Engineer: The target is the MTH1187 family thiamine-binding protein from an uncultured Bacteroides species, possibly one domain of it. The binder is a 63-residue minibinder.

Target sequence: MSVIMEFAIFPIDKGEHVSQYVKKVVEMIDTLPCKSQLTPMGTIVECDTMDECLAVISKANAILEQDAERVYCTATFDNKPGKKDQMEHKIKAVRGE
Starting binder sequence: SREERLEELKKLIAEEQKKNGAKPVVEITVSDDGGIYIELELDGLSSETLDKLLKAIAAVVNQ

A model of the two together, with the target as the first chain:
């Protein structure tokens, strides 16, 4: 089973300095065994379970809370039973590959 | 049951809105093939509330 999460998480109270905080989150995600892809609007993560995707949000929030008083997060999840590598499959399907 | 887990999630969301004024947005759609789609919008939740919310969402998905 594979879960694709597309999410964005950032401090609201930091104004124009958001990118340095987002960099910390991306660096944490890069240490995880999950597939990930940074996009202009956020980060796409593919994990084996929903619990793993949700843990990414918890870890990202913990990083940002060290220096921010208010953290904003949006997330979209797609969970298909018995499927793997759905990020690659979805991209290929759109492109006609 | 998933319906019971969804009701518990809705109660948690309502309690958080009452306490803090900001309402977490959680939308869960279940397709006919058993696929699950979730949308979240979370603003200014404490770590404690975030942990409770994520566990409640996992309970809906993992039944």

Where on the target does the binder sit?

Analyst: On a surface shared by a strand, V71 to N79, and helical residues running from M50 to E65. The binder's second strand lies along the target strand, with backbone H-bonds from I36, I38, L40, L42 and G44 to target N79, F77, A75, C73 and V71. Among its side chains, L40 packs on A75 and F77, E41 H-bonds to Y72, and D43 forms a salt bridge with R70. Just before that strand, D33 pairs with K80. The binder's second helix covers the target's helical residues: S47 H-bonds to E65, L50 packs on N61, L54 on I57, V61 on M50, and N62 H-bonds to D51. These structures, and every gain, loss or tie discussed below, are computer estimates, not measurements. A candidate replaces the working design only if it is predicted to be better.

Engineer: Start with D33S+L40S+E41D, one loop mutation and two on the strand. Does it make this binder stickier to the target?

Analyst: No, far less sticky, by prediction. The model no longer finds a confident placement for the binder. L40 had packed on target A75 and F77, and serine is smaller and polar, so losing that oily contact is a likely factor. D33S also removes the charge that paired with K80. The three mutations can't be separated here.

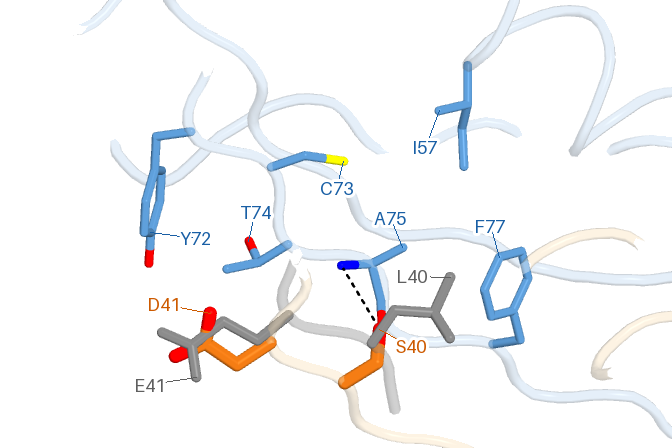
L40S and E41D near target I57, Y72, C73, T74, A75 and F77, with old side chains gray, new ones orange and the target's blue. These views use one predicted model apiece and draw its polar contacts as dashes; the discussion ignores those that don't recur across predictions.

Engineer: How does the L40H+L50F variant stack up against the working design on binding? L50 is on the second helix.

Analyst: Far behind it, the predictions say, again with no reliable pose. Position 40 faces A75 and F77 on the target, and histidine is more polar than leucine, which probably suits that spot poorly. L50 had packed on target N61. Phenylalanine is bulkier there, but its share of the loss is unknown.

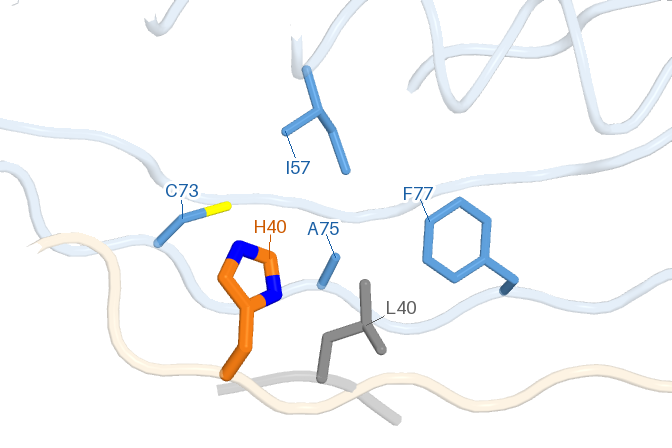
L40H, laid onto the earlier design's pose, near target I57, C73, A75 and F77.

Engineer: Is the L40D+D43K variant a stronger binder than the working design?

Analyst: No, much weaker, as modelled, and the pose is lost once more. D43K puts a positive charge where an aspartate had paired with target R70, so like charges would now face each other. L40D puts a negative charge where leucine had packed on A75 and F77. Either could plausibly do harm, and the candidate doesn't say which matters more.

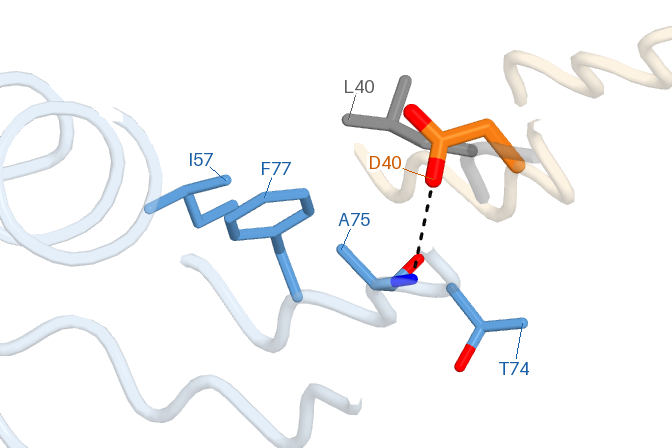
L40D near target I57, T74, A75 and F77.

Engineer: What happens to binding of the target when the binder carries G35S+I38V+L40I, all on the second strand?

Analyst: Binding probably improves. S35 now packs on target K80, where glycine made only slight contact with N79 and P81. V38 keeps its backbone H-bond and packing with F77 and adds contact with M50. I40 keeps everything leucine had with A75 and F77. The extra contacts may explain the gain, though no single mutation can claim it. All three carry forward.

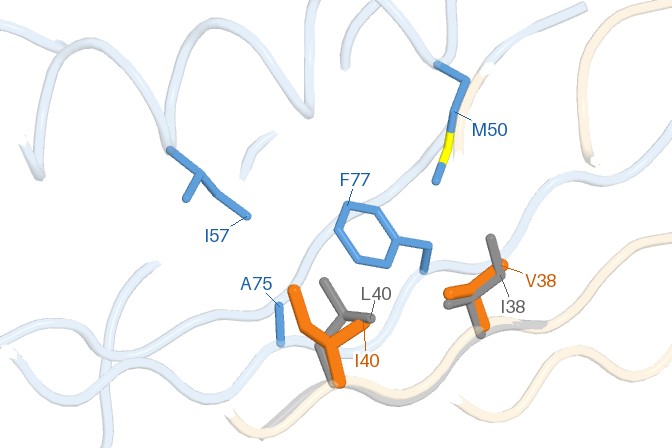
I38V and L40I near target M50, I57, A75 and F77.

Engineer: From that new working design, how does D33S+E41D+D43Q look for binding?

Analyst: Poor; binding is predicted to deteriorate badly. Q43 has no charge to pair with target R70, and the salt bridge goes. D41, one carbon shorter than glutamate, loses the H-bond to Y72 and the packing on Y72 and T74. Nearby, I36 and V38 lose their backbone H-bonds to N79 and F77. D33 was hardly in contact by this stage, so the trouble more likely starts at 41 or 43.

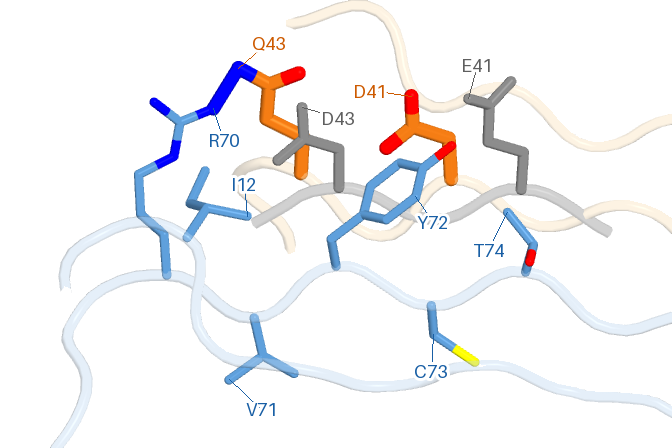
E41D and D43Q near target I12, R70, V71, Y72, C73 and T74.

Engineer: Does L54V+A58R, both on the second helix, make this binder stickier to the target?

Analyst: No, far less sticky, the model predicts, despite some new contacts. R58 forms a salt bridge with target D51 and packs on target L54. But V54, smaller than leucine, keeps only slight contact with I57, and D43 loses its salt bridge with R70. One inference is that the new charge pair doesn't repay what is lost elsewhere.

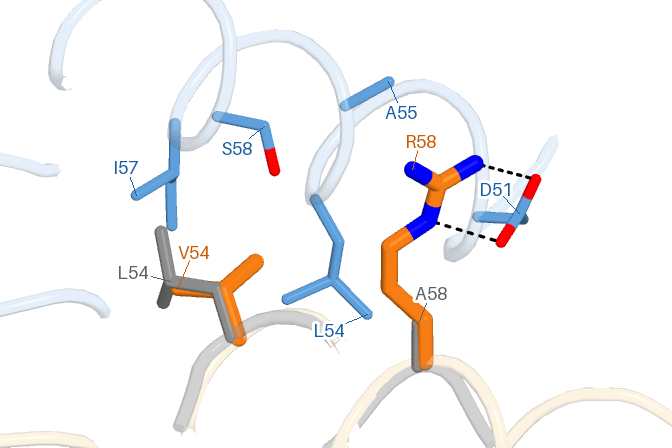
L54V and A58R near target D51, L54, A55, I57 and S58, with the old binder laid onto the new pose.

Engineer: How does the I36S+K55D variant stack up against the working design on binding? One mutation is on the strand, the other on the second helix.

Analyst: Ahead of it, by prediction. S36 keeps the backbone H-bond with target N79 and adds another H-bond to the same residue, a reasonable match of polar with polar. Position 55 has no steady target contact before or after. On the helix, binder D51 gains an H-bond to target S58 and binder L54 packs on S58 too. The cause of the gain stays open, and both mutations carry forward.

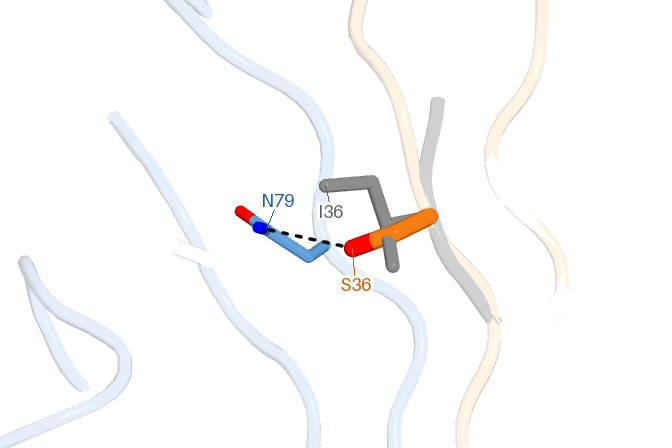
I36S beside target N79.

Engineer: Is the E41D+L42I+N62M variant a stronger binder than the working design?

Analyst: No, weaker, according to the predictions. D41 keeps the H-bond to target Y72 but no longer packs on T74. I42 keeps its backbone H-bond with C73. At the end of the second helix, M62 packs on target D51 but can't replace asparagine's H-bond to it. Losing that polar contact may contribute, though the three mutations arrive together.

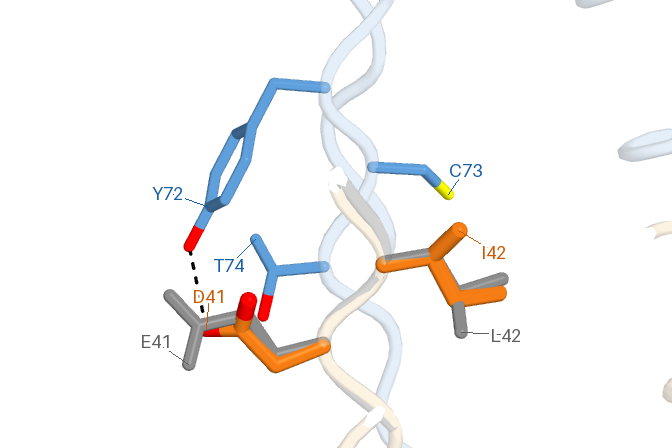
E41D and L42I near target Y72, C73 and T74.

Engineer: What happens to binding of the target when the binder carries I40Y+E41M?

Analyst: Binding probably deteriorates, and by a lot. Y40 actually touches more of the target, adding I57 and C73 to A75 and F77. M41 still packs on Y72 and T74 but loses the H-bond to Y72, and the salt bridge between D43 and R70 disappears. Tyrosine's bulk may disturb its neighbors, but that is only an inference. More contact at position 40 doesn't rescue this candidate.

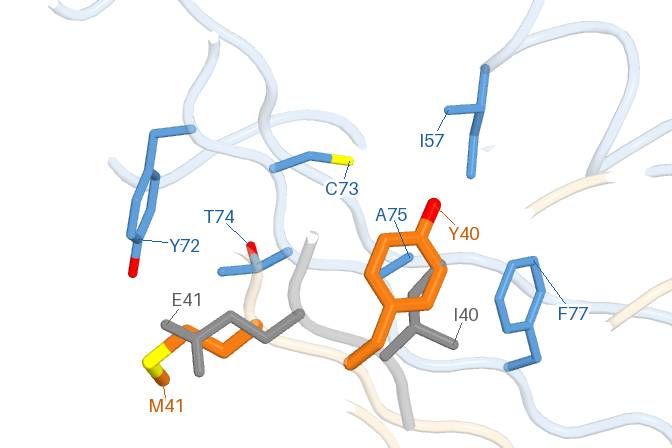
I40Y and E41M near target I57, Y72, C73, T74, A75 and F77.

Engineer: How does S36Y+E41W+V61T look for binding?

Analyst: Poor; binding is expected to deteriorate. Y36 keeps its backbone bonded to target N79 and also packs on N79 and M50. T61 still packs on M50. W41 holds its packing on Y72 and T74 but gives up glutamate's H-bond to Y72. That lost polar contact is a plausible cause, yet the bulk added at 36 and 41 could matter as well.

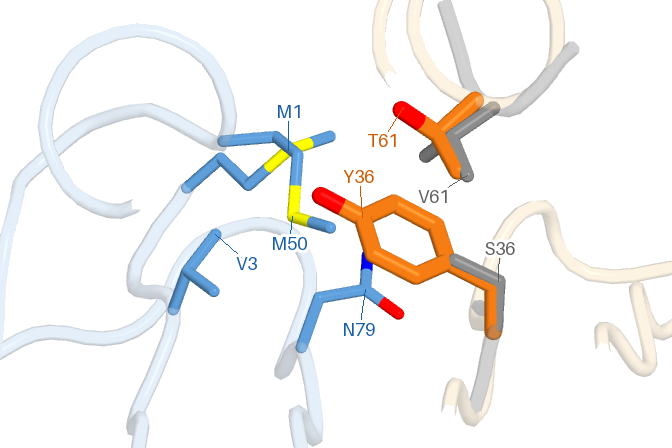
S36Y and V61T near target M1, V3, M50 and N79.

Engineer: Does S36A+E39Q make this binder stickier to the target?

Analyst: No, about equally sticky, by prediction. A36 keeps the backbone H-bond with target N79 and loses only the additional one made by serine. Residue 39 touches A75 and T76 lightly, whether glutamate or glutamine. The extra H-bond at 36 may therefore be worth little, unless E39Q offsets its loss.

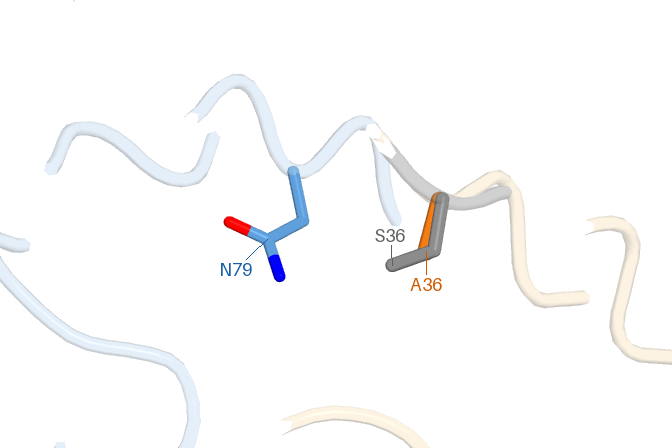
S36A beside target N79.

Engineer: How does the P24A+D32R+E39Q variant stack up against the working design on binding? P24 is on the first strand and D32 in a loop.

Analyst: Ahead of it, the model predicts. Residues 24 and 32 have no steady target contact before or after, and Q39 still touches A75 and T76 only lightly. What changes is elsewhere: the backbones of N20 and G21 now H-bond to target R70. Those bonds may help, but the contacts don't show how these mutations produce them. All three carry forward.

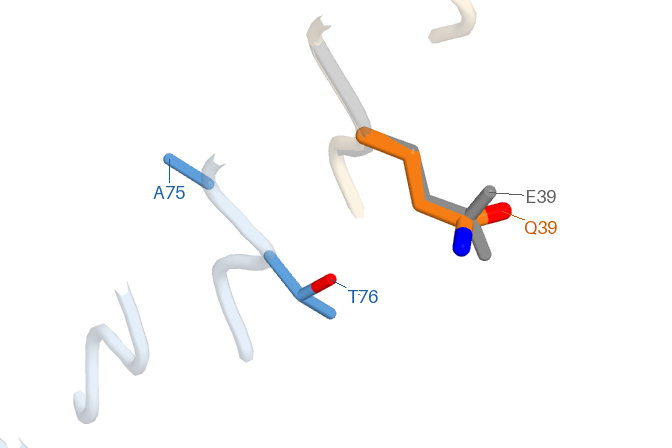
E39Q near target A75 and T76.

Engineer: Is the S36A+Y37F variant a stronger binder than the working design?

Analyst: No, equivalent, as far as the predictions can tell. A36 again keeps only the backbone H-bond with target N79. F37 packs on T76 just as tyrosine did, which suggests that the ring matters there more than its hydroxyl.

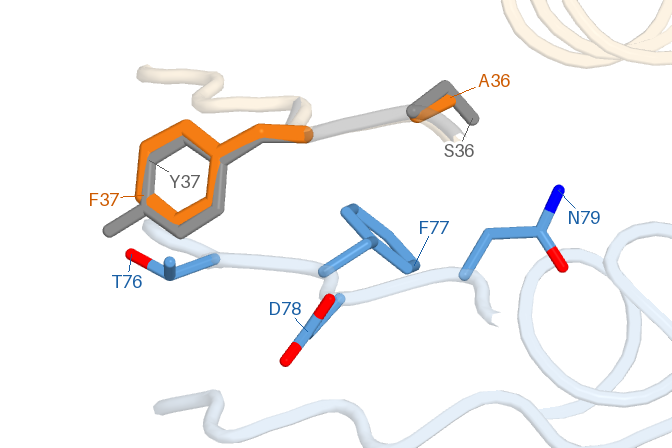
S36A and Y37F near target T76, F77, D78 and N79.

Engineer: What happens to binding of the target when the binder carries G44F+N62A? G44 is in the loop after the second strand.

Analyst: Binding probably deteriorates. F44 keeps the backbone H-bond with target V71, but A62 can't make asparagine's H-bond to D51. The backbone H-bonds from N20 and G21 to R70 also vanish. New packing by Q39 on T76 and L50 on I57 doesn't make up for it. The bulky ring at 44 may be to blame, or the missing amide at 62.

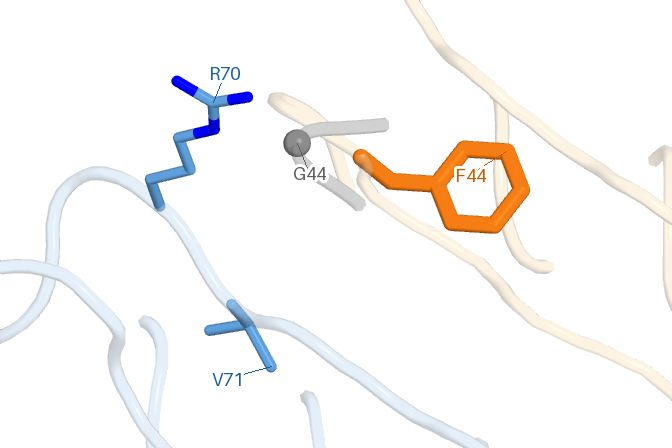
G44F near target R70 and V71.

Engineer: How does K10R+S36A+D51N look for binding? K10 is on the first helix and D51 on the second.

Analyst: Unremarkable, with binding predicted to be unchanged. R10, like the lysine, has no steady target contact and keeps the positive charge. N51 still H-bonds to target S58, so that contact doesn't seem to need a negative charge. A36 gives up serine's extra H-bond to N79, again without a visible penalty.

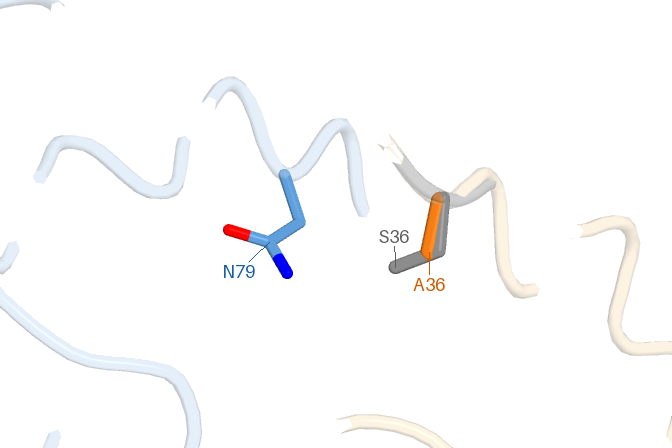
S36A beside target N79.

Engineer: Does S35L+L42D make this binder stickier to the target?

Analyst: No, far less sticky, by prediction, and the confident pose is gone. S35 had packed on target K80, and L42 had paired through its backbone with C73. Swapping an oily side chain for a charged one in the middle of the strand is the likelier problem, though S35L isn't cleared.

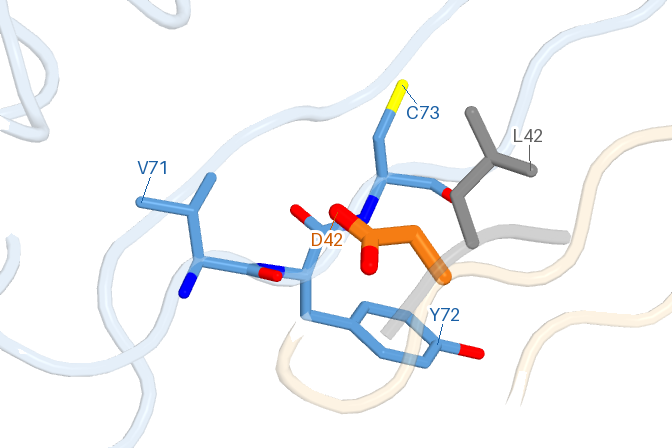
L42D, laid onto the earlier design's pose, near target V71, Y72 and C73.

Engineer: How does the S36A+Y37F+D51N variant stack up against the working design on binding?

Analyst: Roughly level, the predictions say. The backbone H-bond to target N79, the ring packing on T76 and the H-bond to S58 all persist. Only serine's extra H-bond to N79 is missing. These three small trims look tolerable together.

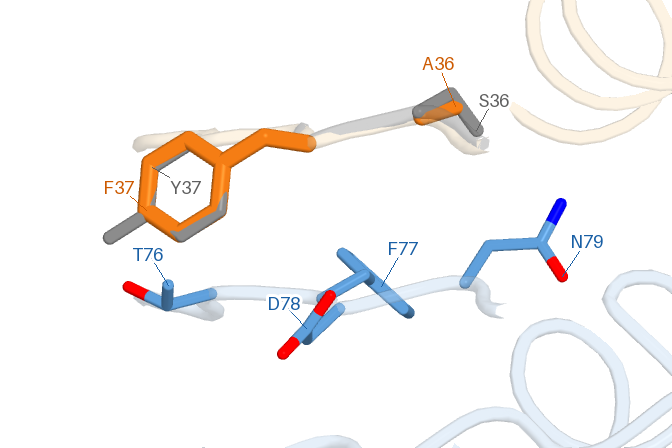
S36A and Y37F near target T76, F77, D78 and N79.

Engineer: Is the K19R+S36A+D51N variant a stronger binder than the working design? K19 is on the first helix.

Analyst: No, weaker, in the model's estimate. Residue 19 has no steady target contact either way, but next to it N20 loses its backbone H-bond to target R70. Binder I57 also stops packing on target L54. S36A+D51N came out level in other company, so suspicion falls on K19R, without proof.

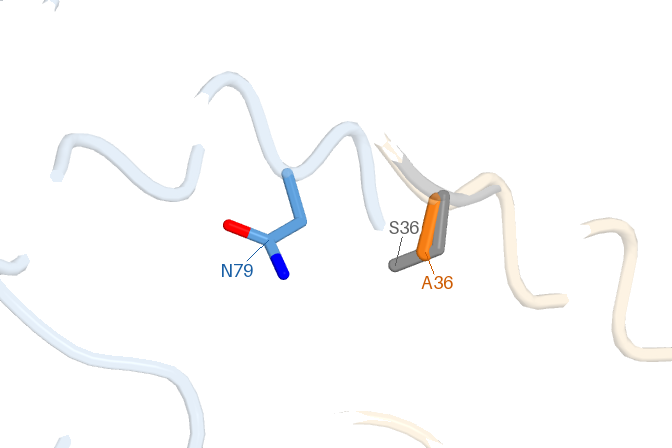
S36A beside target N79.

Engineer: Which design is best overall?

Analyst: The working design carrying G35S+I38V+L40I, I36S+K55D and P24A+D32R+E39Q. It is predicted to bind far better than the starting design, with a confident modelled interface.

Final binder sequence: SREERLEELKKLIAEEQKKNGAKAVVEITVSRDGSSYVQIELDGLSSETLDKLLDAIAAVVNQ

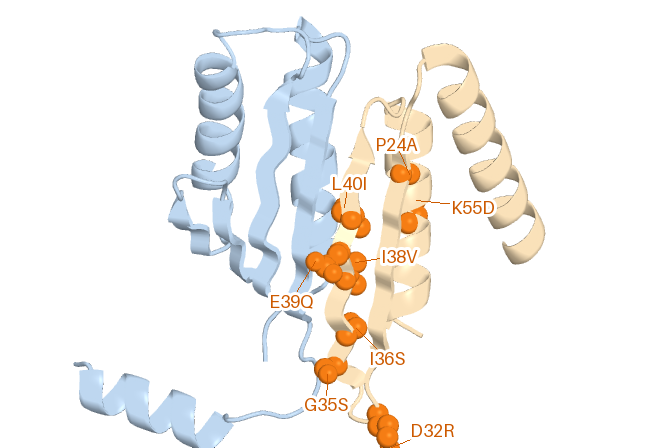
The whole final complex, with the target pale blue, the binder pale orange and the side chains that differ from the start as orange spheres.

Engineer: What does this target want from a binder?

Analyst: The predictions favor a strand paired with target V71 to N79, backed by a helix over the target's helical residues. Position 40 wants a mid-sized oily side chain against A75 and F77: leucine and isoleucine serve, while every candidate with a polar, charged or tyrosine side chain there falls far behind. Position 41 favors glutamate, for its H-bond to Y72 and packing on T74, and position 43 favors aspartate opposite R70. Every replacement at either site sits in a losing candidate, though always in company. Position 42 is best left as leucine.

At 36, serine or alanine will do, but tyrosine appears only in a weaker candidate. At 37, an aromatic ring suffices. On the helix, the predictions favor leucine at 54 and asparagine at 62, H-bonded to D51, though neither is tested alone. What to avoid is charge at 40 or 42, a positive charge facing R70, and bulk added merely to gain contacts.